Designing a minibinder against Trichoderma carbonic anhydrase

This site on Trichoderma carbonic anhydrase poses a mixed chemical problem: nonpolar side chains lie among charged groups and exposed backbone, so a binder has to cover the greasy parts without stranding the polar ones. Here an 89-residue minibinder meets it mainly through helices 1 and 3. All structures and binding changes come from computation, not from lab measurements.

Target sequence: MAPPTWTELLEGNRVYAETQHKPAALIGQPGFEIPSVMIFTCIDFRASAEALLGMKGDEAFVVRNPGGRITTGIQSLLFVDTLTGGQALKDIVIIHHFDCGCTHITDDVIKDALKAKSPELGAEIDKMAFGTYSAKNMQQHINNIETDIKFLKDSPLVREELKERVHAYIFDLQSGKLVAVPINN

Starting binder: SDAELMDKALHIIAELFESAEDGDPEKFREYMKKFMELMEELEEIGNDELYDFMHEYMKRLVKYDGLAEEFKEIIKEFSDEYGVDFSNN

Co-folded model of the target and the binder:
């Protein structure tokens, strides 16, 4: 079966709005509840946090980027924590997965390709971070998780209480299991 | 198959973590035995990738402050018995 087209996906909204949707509370209105968990995970379509945790879409903040990286997604954390006055977020979760696309290409390869198309933008391209990392061996997924956690914990911009409640997992696409990575908080 | 071995490894790791959290040393010992036997199988068939992942995972687990000393001692017993070092230096 081919993946759906945008037109087919948009038709899904008509059905959703008519049959499933429950009105969301507006900001500042009764019933508006802010989740206490922020999950960093990959943009990989095989590793949806909502699906693998069996959660509803409003039960956590989910930050998706290539590799599920805290380093490239830190602004989302700072945005939410600032917006909520440090009163909502309690747990920071990182979920990487085996067979991540970020382990099949490097930032340098991406940058070289972009510069070939737009050589005049070289300096701007050099400033980009795409979150790729080496995982030639499976254990390197653990190493990269530890790199991201160190980045989080070393940052003076991250509220200290959040650094005490960091959780890490690797998702296996074949079994559907999460492997807990021990984190000293 | 490689997929079956991976699924088995992840199951063993999950049970080790859960039994330690539950304070169940008998279950932890059961799964440590399975862990070490799988590592022997992986070494014999040459699945270095999964072997190294399991080895690195256990090195992290030994350093985990949330792991009670009783369980660290169990890991050391199996490390000594099977001749596989999990110390981090």
């Amino acid at each position: 079966m081919a993946p759906p087209t945008w037109t087919e996906l948009l038709e899904g909204n008509r059905v959703y709005a008519e049959t499933q949707h429950k009105p969301a509370a507006l900001i500042g209105q009764p019933g508006f509840e802010i989740p206490s968990v922020m999950i960093f995970t990959c943009i990989d379509f095989r590793a949806s946090a909502e699906a693998l945790l069996g959660m509803k879409g409003d039960e956590a903040f989910v930050v998706r980027n290539p590799g599920g990286r805290i380093t490239t997604g830190i602004q989302s954390l700072l945005f939410v924590d600032t917006l909520t006055g440090g009163q909502a977020l309690k747990d920071i979760v990182i979920i990487h997965h085996f067979d991540c696309g970020c382990t099949h290409i490097t930032d340098d390869v991406i940058k070289d390709a972009l510069k070939a198309k737009s050589p005049e933008l070289g300096a701007e391209i050099d400033k980009m971070a795409f979150g790729t990392y080496s995982a030639k061996n499976m254990q390197q997924h653990i190493n990269n998780i530890e790199t991201d956690i160190k980045f989080l914990k070393d940052s003076p911009l991250v509220r200290e209480e959040l650094k005490e409640r960091v959780h890490a997992y690797i998702f296996d696409l074949q079994s559907g299991k999460l492997v807990a990575v021990p984190i000293n908080n | 198959s490689d997929a079956e071995l991976m699924d088995k490894a992840l199951h063993i790791i999950a049970e080790l973590f859960e039994s330690a959290e539950d304070g169940d040393p008998e279950k932890f010992r059961e799964y440590m035995k399975k862990f070490m036997e799988l590592m022997e199988e992986l070494e014999e068939i040459g699945n270095d990738e999964l072997y190294d992942f399991m080895h690195e995972y256990m090195k992290r687990l030994v350093k985990y402050d949330g792991l009670a000393e009783e369980f660290k001692e169990i890991i050391k017993e199996f490390s000594d018995e099977y001749g596989v070092d999990f110390s981090n230096n």

Below, positions up to 89 are the binder's, and all higher numbers are the target's. Each mutant is compared with the parent sequence, meaning the best design so far.

1. D7H/L50I/Y57W. In helix 1, D7 forms a salt bridge with target K177. In helix 3, L50 grazes M138, while Y57 covers V179, A180 and P182 and hydrogen-bonds to the A180 backbone. The mutant is predicted to keep about the same affinity and is not carried forward. The salt bridge goes, but W57 retains the hydrogen bond and P182 contact, suggesting that another aromatic donor can serve here.

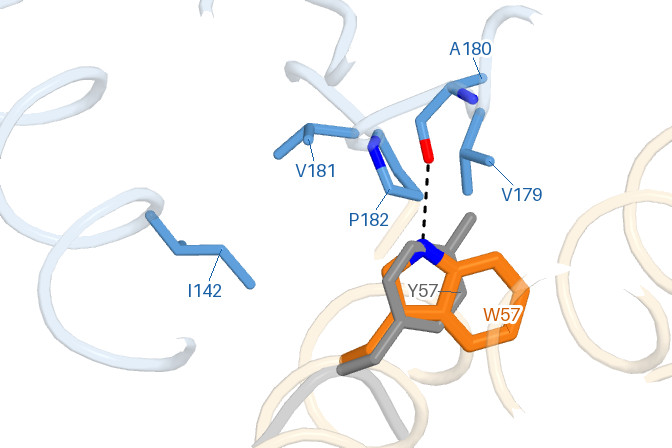
Y57W, with the old side chain gray, the new one orange, and target I142 and V179 to P182 blue. In every panel, a dashed line is a polar contact in that particular model; the description keeps to bonds found in a majority of the models.

2. F17N/R60T. F17 in helix 1 rests on A180; R60 in helix 3 touches I142, hydrogen-bonds to N143 and pairs with E146. The model expects binding to fall sharply. It cannot place the binder reliably, perhaps because a nonpolar contact and a charge pair disappear together.

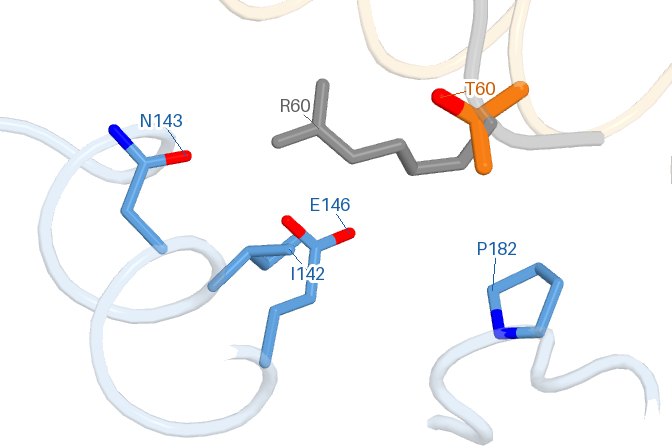
R60T beside target I142, N143, E146 and P182.

3. M6L/E56N. M6 in helix 1 lies against F98 and M138, and E56 in helix 3 against Q139. With both mutations in place, predicted binding is stronger, and this becomes the parent sequence. L6 keeps both partners, N56 adds a hydrogen bond to Q139, and binder E18 now pairs with K177. Either the less flexible leucine or the new polar contacts could be responsible.

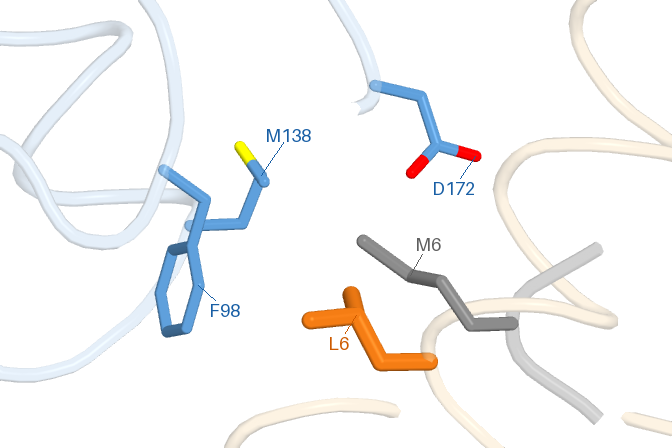
M6L beside target F98, M138 and D172.

4. F53L/Y64I. F53 in helix 3 sits on M138 and I142, and the loop residue Y64 on P182 and I183. Next to the parent sequence, this mutant is predicted to bind far worse. No dependable complex emerges; removing two rings may leave too little nonpolar surface in contact.

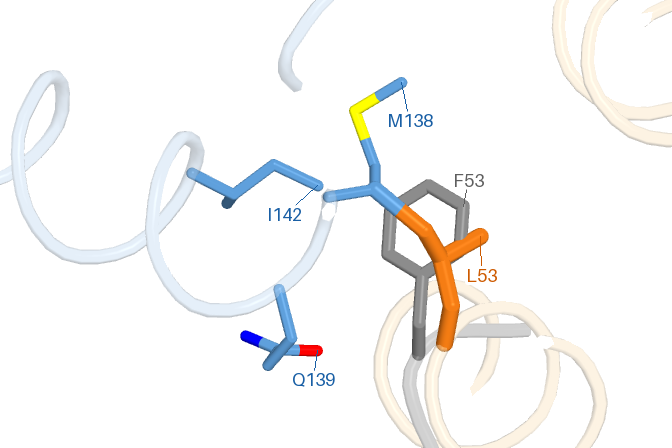
F53L beside target M138, Q139 and I142.

5. F17R/Y64Q. F17 covers A180 and P182, while Y64 covers P182 and I183. With these introduced, computed affinity falls steeply. The binder's placement is uncertain, but polar side chains are plausibly a poor match for this nonpolar stretch.

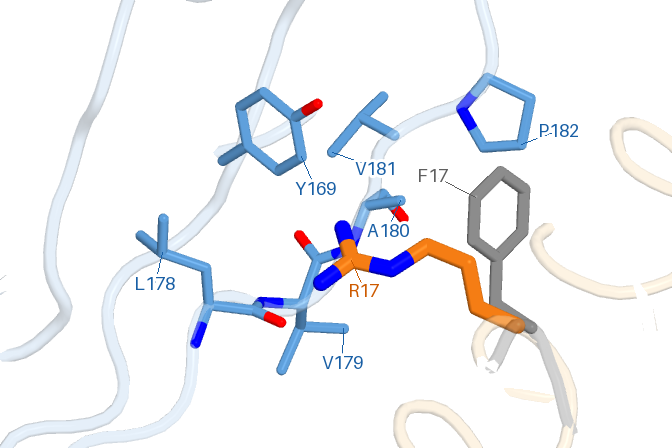
F17R overlaid on the parent's pose, near target Y169 and L178 to P182.

6. D7G/R60K. D7 now sits near the like-charged D172. R60 pairs with E146, lies along V181 and P182, and hydrogen-bonds to the P182 backbone. The mutant is predicted to lose affinity. K60 keeps only the salt bridge, and G7 has no stable partner. Charge alone may not replace arginine's broad guanidinium group, though glycine could also weaken helix 1.

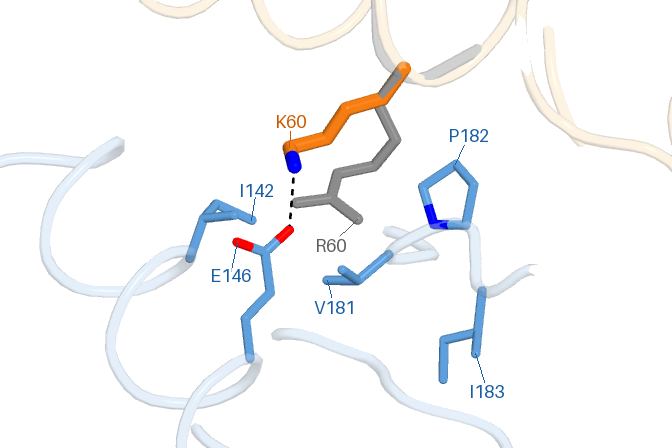
R60K beside target E146, V181 and P182.

7. I13T/R60Y. I13 in helix 1 touches V179, and R60 links E146 to the P182 backbone. The model expects a large drop in binding. There is no trustworthy structure to inspect, but tyrosine cannot supply the salt bridge, and threonine offers V179 less nonpolar surface.

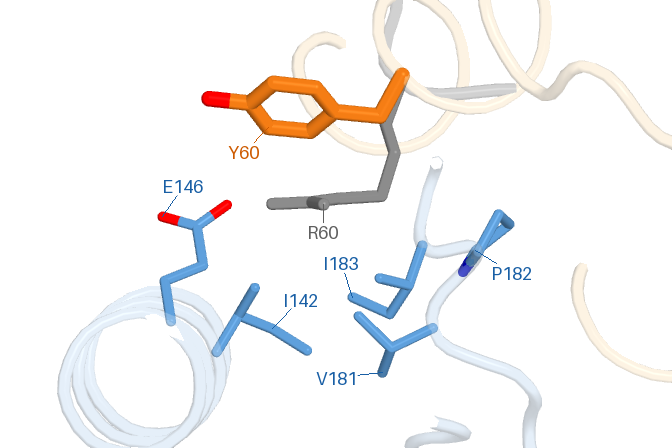
R60Y overlaid on the parent's pose, near target E146, V181 and P182.

8. E49I/R60D/K63N. In helix 3, E49 touches N137, R60 pairs with E146, and the K63 backbone hydrogen-bonds to N184. With these in place, modelled binding is weaker. I49 and N63 preserve their contacts, but D60 puts a negative charge beside E146, a likely source of repulsion. The F17 contact with P182 and the E18 pairing with K177 also go.

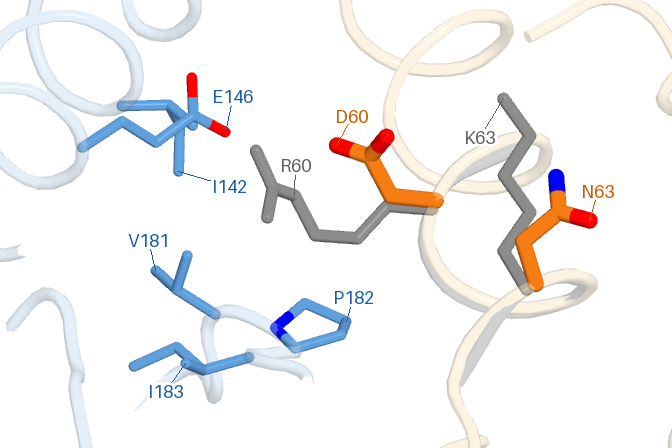
R60D/K63N near target E146, P182 and I183.

9. L10M/F53L. L10 in helix 1 contacts M138, D172 and V179; F53 contacts M138 and I142. The mutant is predicted to bind about as well as the parent sequence, which stays. M10 holds M138 and V179, and L53 meets M138 and Q139. Leucine is tolerated at 53 here, which casts suspicion on Y64I in mutant 4.

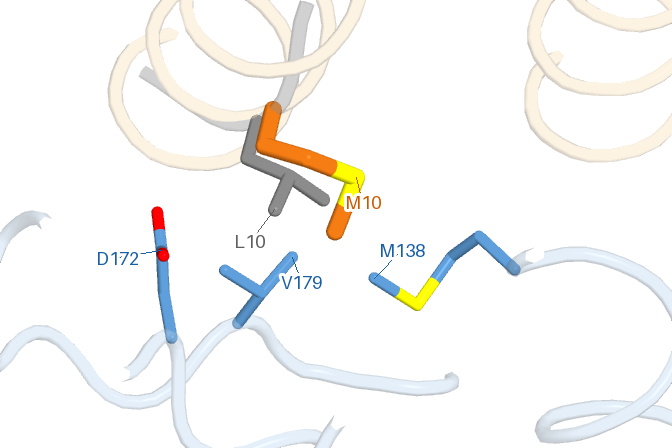
L10M beside target M138, D172 and V179.

10. Y57V/R60Q. Y57 and R60 hydrogen-bond to the target backbone at A180 and P182 respectively, and R60 also pairs with E146. With both replaced, computed affinity drops heavily. No clear binding arrangement remains, possibly because valine cannot donate the hydrogen bond and glutamine lacks the charge.

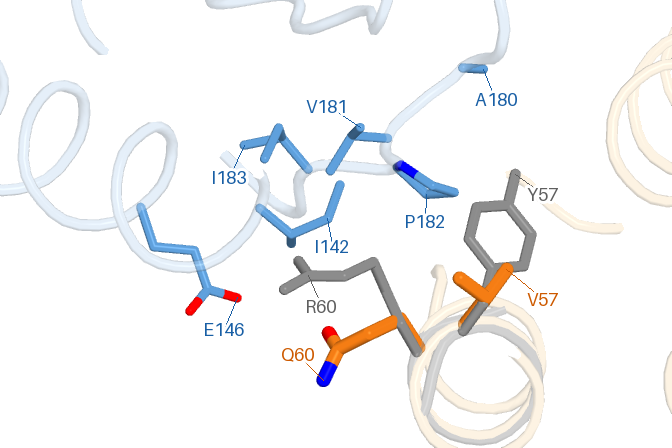
Y57V/R60Q overlaid on the parent's pose, near target E146, A180 and P182.

11. L6Y/E49P. L6 nestles against F98 and M138, and E49 against N137. This mutant is expected to lose affinity. Y6 keeps only M138, and P49 makes no lasting contact. Tyrosine may be too bulky for this spot, and proline may disturb helix 3.

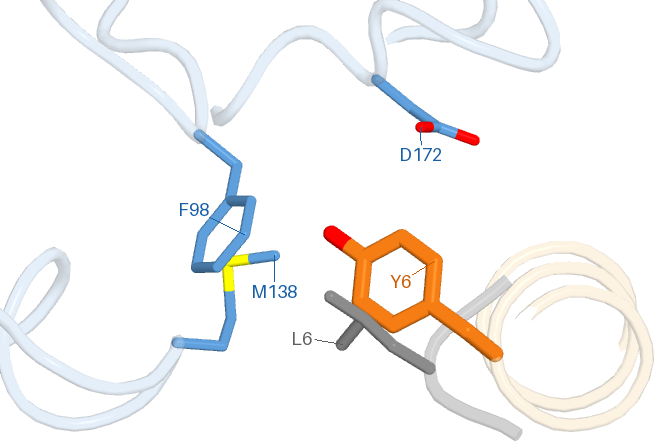
L6Y beside target F98, M138 and D172.

12. D7T/H11D/E49D. D7 faces the acidic D172, H11 in helix 1 has no regular partner, and E49 touches N137. The model expects binding to rise, making this the parent sequence. T7 removes the like-charge contact, D11 takes over K177 from E18, and D49 hydrogen-bonds to the M138 backbone. L50 also settles onto M138, and F53 onto F98. Better charge matching and closer packing may both contribute.

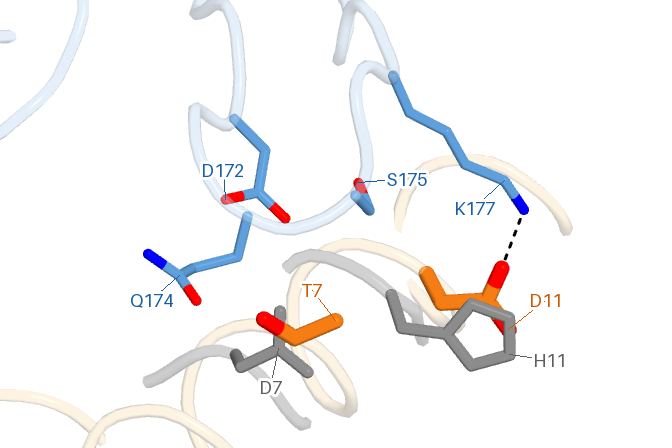
D7T/H11D beside target D172, Q174, S175 and K177.

13. F17M/Y64I. F17 lies over A180 and P182, and Y64 over P182 and I183. With this pair in place, predicted binding is much weaker. I64 still reaches both partners, but M17 holds neither. L6 and L10 also lose F98, and I13 loses V179, suggesting that helix 1 seats less well.

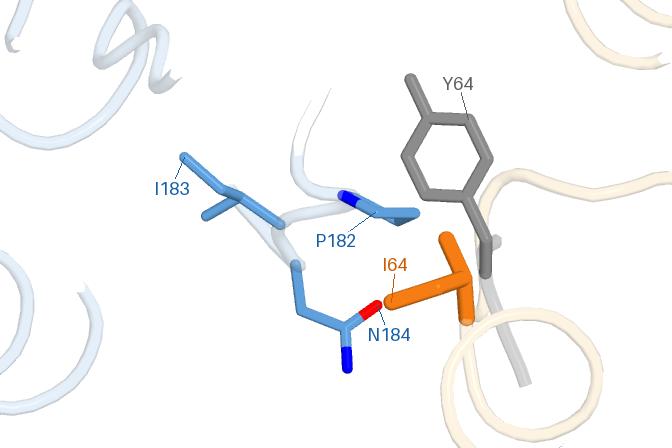
Y64I beside target P182, I183 and N184.

14. I13L/H55Y. I13 rests on V179, while H55 in helix 3 has no consistent target contact. The mutant is predicted to bind better and becomes the parent sequence. L13 only brushes V179, Y55 still has no partner, and Y57 gains contact with V179. These small shifts do not clearly explain the gain.

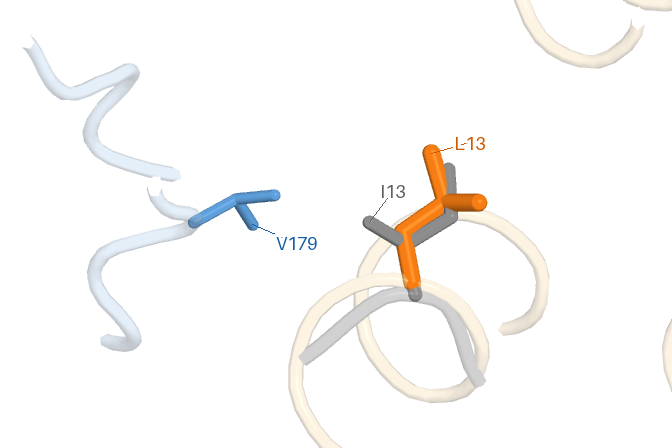
I13L beside target V179.

15. T7Y/D49Y/D65N. T7 skims D172, Q174 and S175; D49 touches N137 and bonds to the M138 backbone; the loop residue D65 contacts N184. With all three introduced, modelled affinity falls sharply. Y7 presses on D172 and Q174, and N65 keeps N184, but Y49 loses M138 and F53 loses F98. The added rings may prevent a close fit.

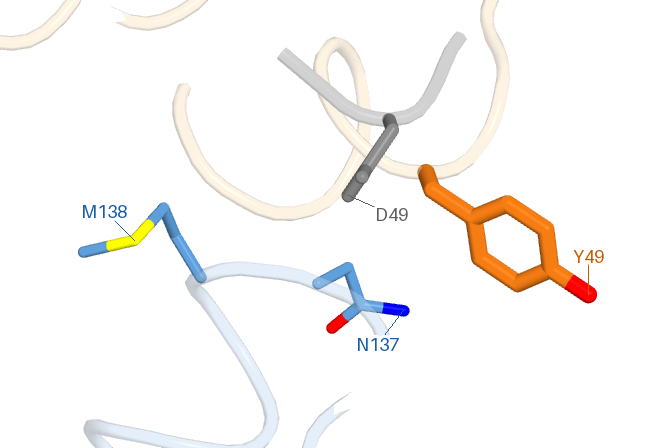
D49Y beside target N137 and M138.

16. E15Y/D49W/Y57E. E15 in helix 1 pairs with K177, while D49 and Y57 bond to the backbone of M138 and A180 respectively. The mutant is predicted to lose a great deal of affinity. The model finds no convincing complex, plausibly because all three polar interactions are put at risk at once.

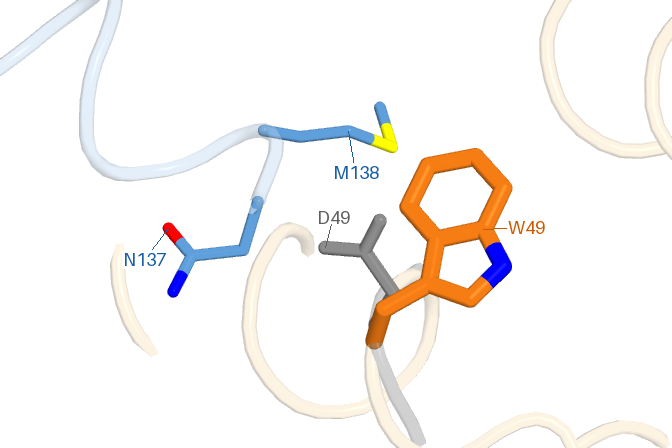
D49W overlaid on the parent's pose, near target N137 and M138.

17. F17Y/E18D/G66M. F17 covers A180 and P182, E18 now has no stable partner, and the loop residue G66 grazes N184. The model expects binding to fall. Y17 keeps both contacts, D18 and M66 make none that persist, and Y57 loses V179. The added hydroxyl may suit this nonpolar patch poorly, but the contacts leave the cause open.

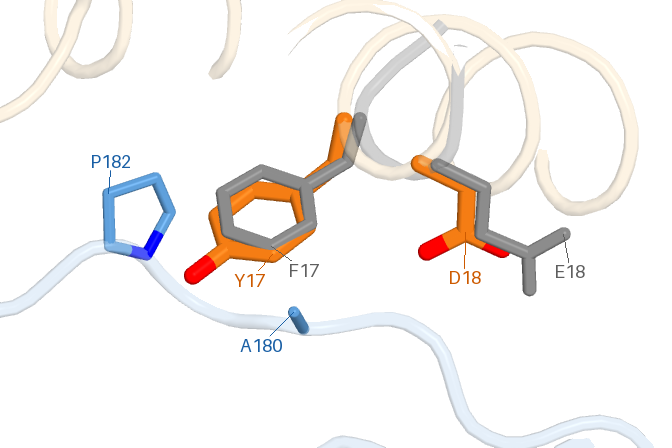
F17Y/E18D beside target A180 and P182.

18. T7S/D49E. T7 lightly touches D172, Q174 and S175, and D49 bonds to the M138 backbone. With these in place, predicted binding is weaker. S7 sits much as T7 does, while E49 touches N137 and M138 without the hydrogen bond. Glutamate's extra carbon probably misplaces the carboxylate, although T7S may contribute.

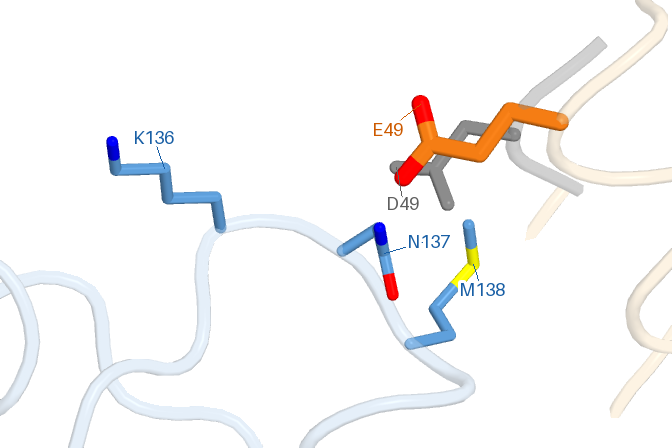
D49E beside target K136, N137 and M138.

The best design is mutant 14, which carries M6L/D7T/H11D/I13L/E49D/H55Y/E56N and is predicted to bind far better than the starting binder.

Final sequence: SDAELLTKALDILAELFESAEDGDPEKFREYMKKFMELMEELEEIGNDDLYDFMYNYMKRLVKYDGLAEEFKEIIKEFSDEYGVDFSNN

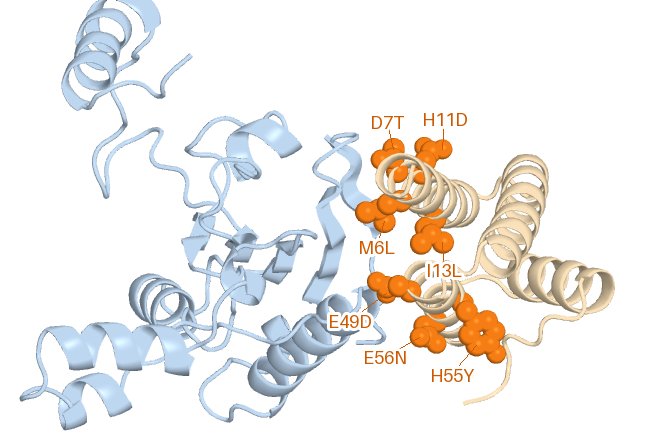
The final complex, with the target pale blue, the binder pale orange and side chains that differ from the start as orange spheres.

So what does this target want? Since mutations always come in groups, preferences at single positions are inferences. The predictions favor nonpolar side chains (L6, L10, L50 and F53) over the target patch of F98, M138, I142 and V179, with some freedom at 10 and 53. Along target V179 to I183 they favor the aromatics F17, Y57 and Y64, with 57 able to hydrogen-bond to the A180 backbone.

Around that core, they favor arginine at 60 to span E146 and the P182 backbone, a short aspartate at 49 for the M138 backbone, asparagine at 56 beside Q139, acids at 11 and 15 for K177, and a neutral threonine at 7 near D172. Positions 63 and 65 hydrogen-bond to N184 through their backbones. The predictions argue against replacing R60, F17 or Y64, removing the ring at 57, or putting bulky aromatics at 6, 7 or 49.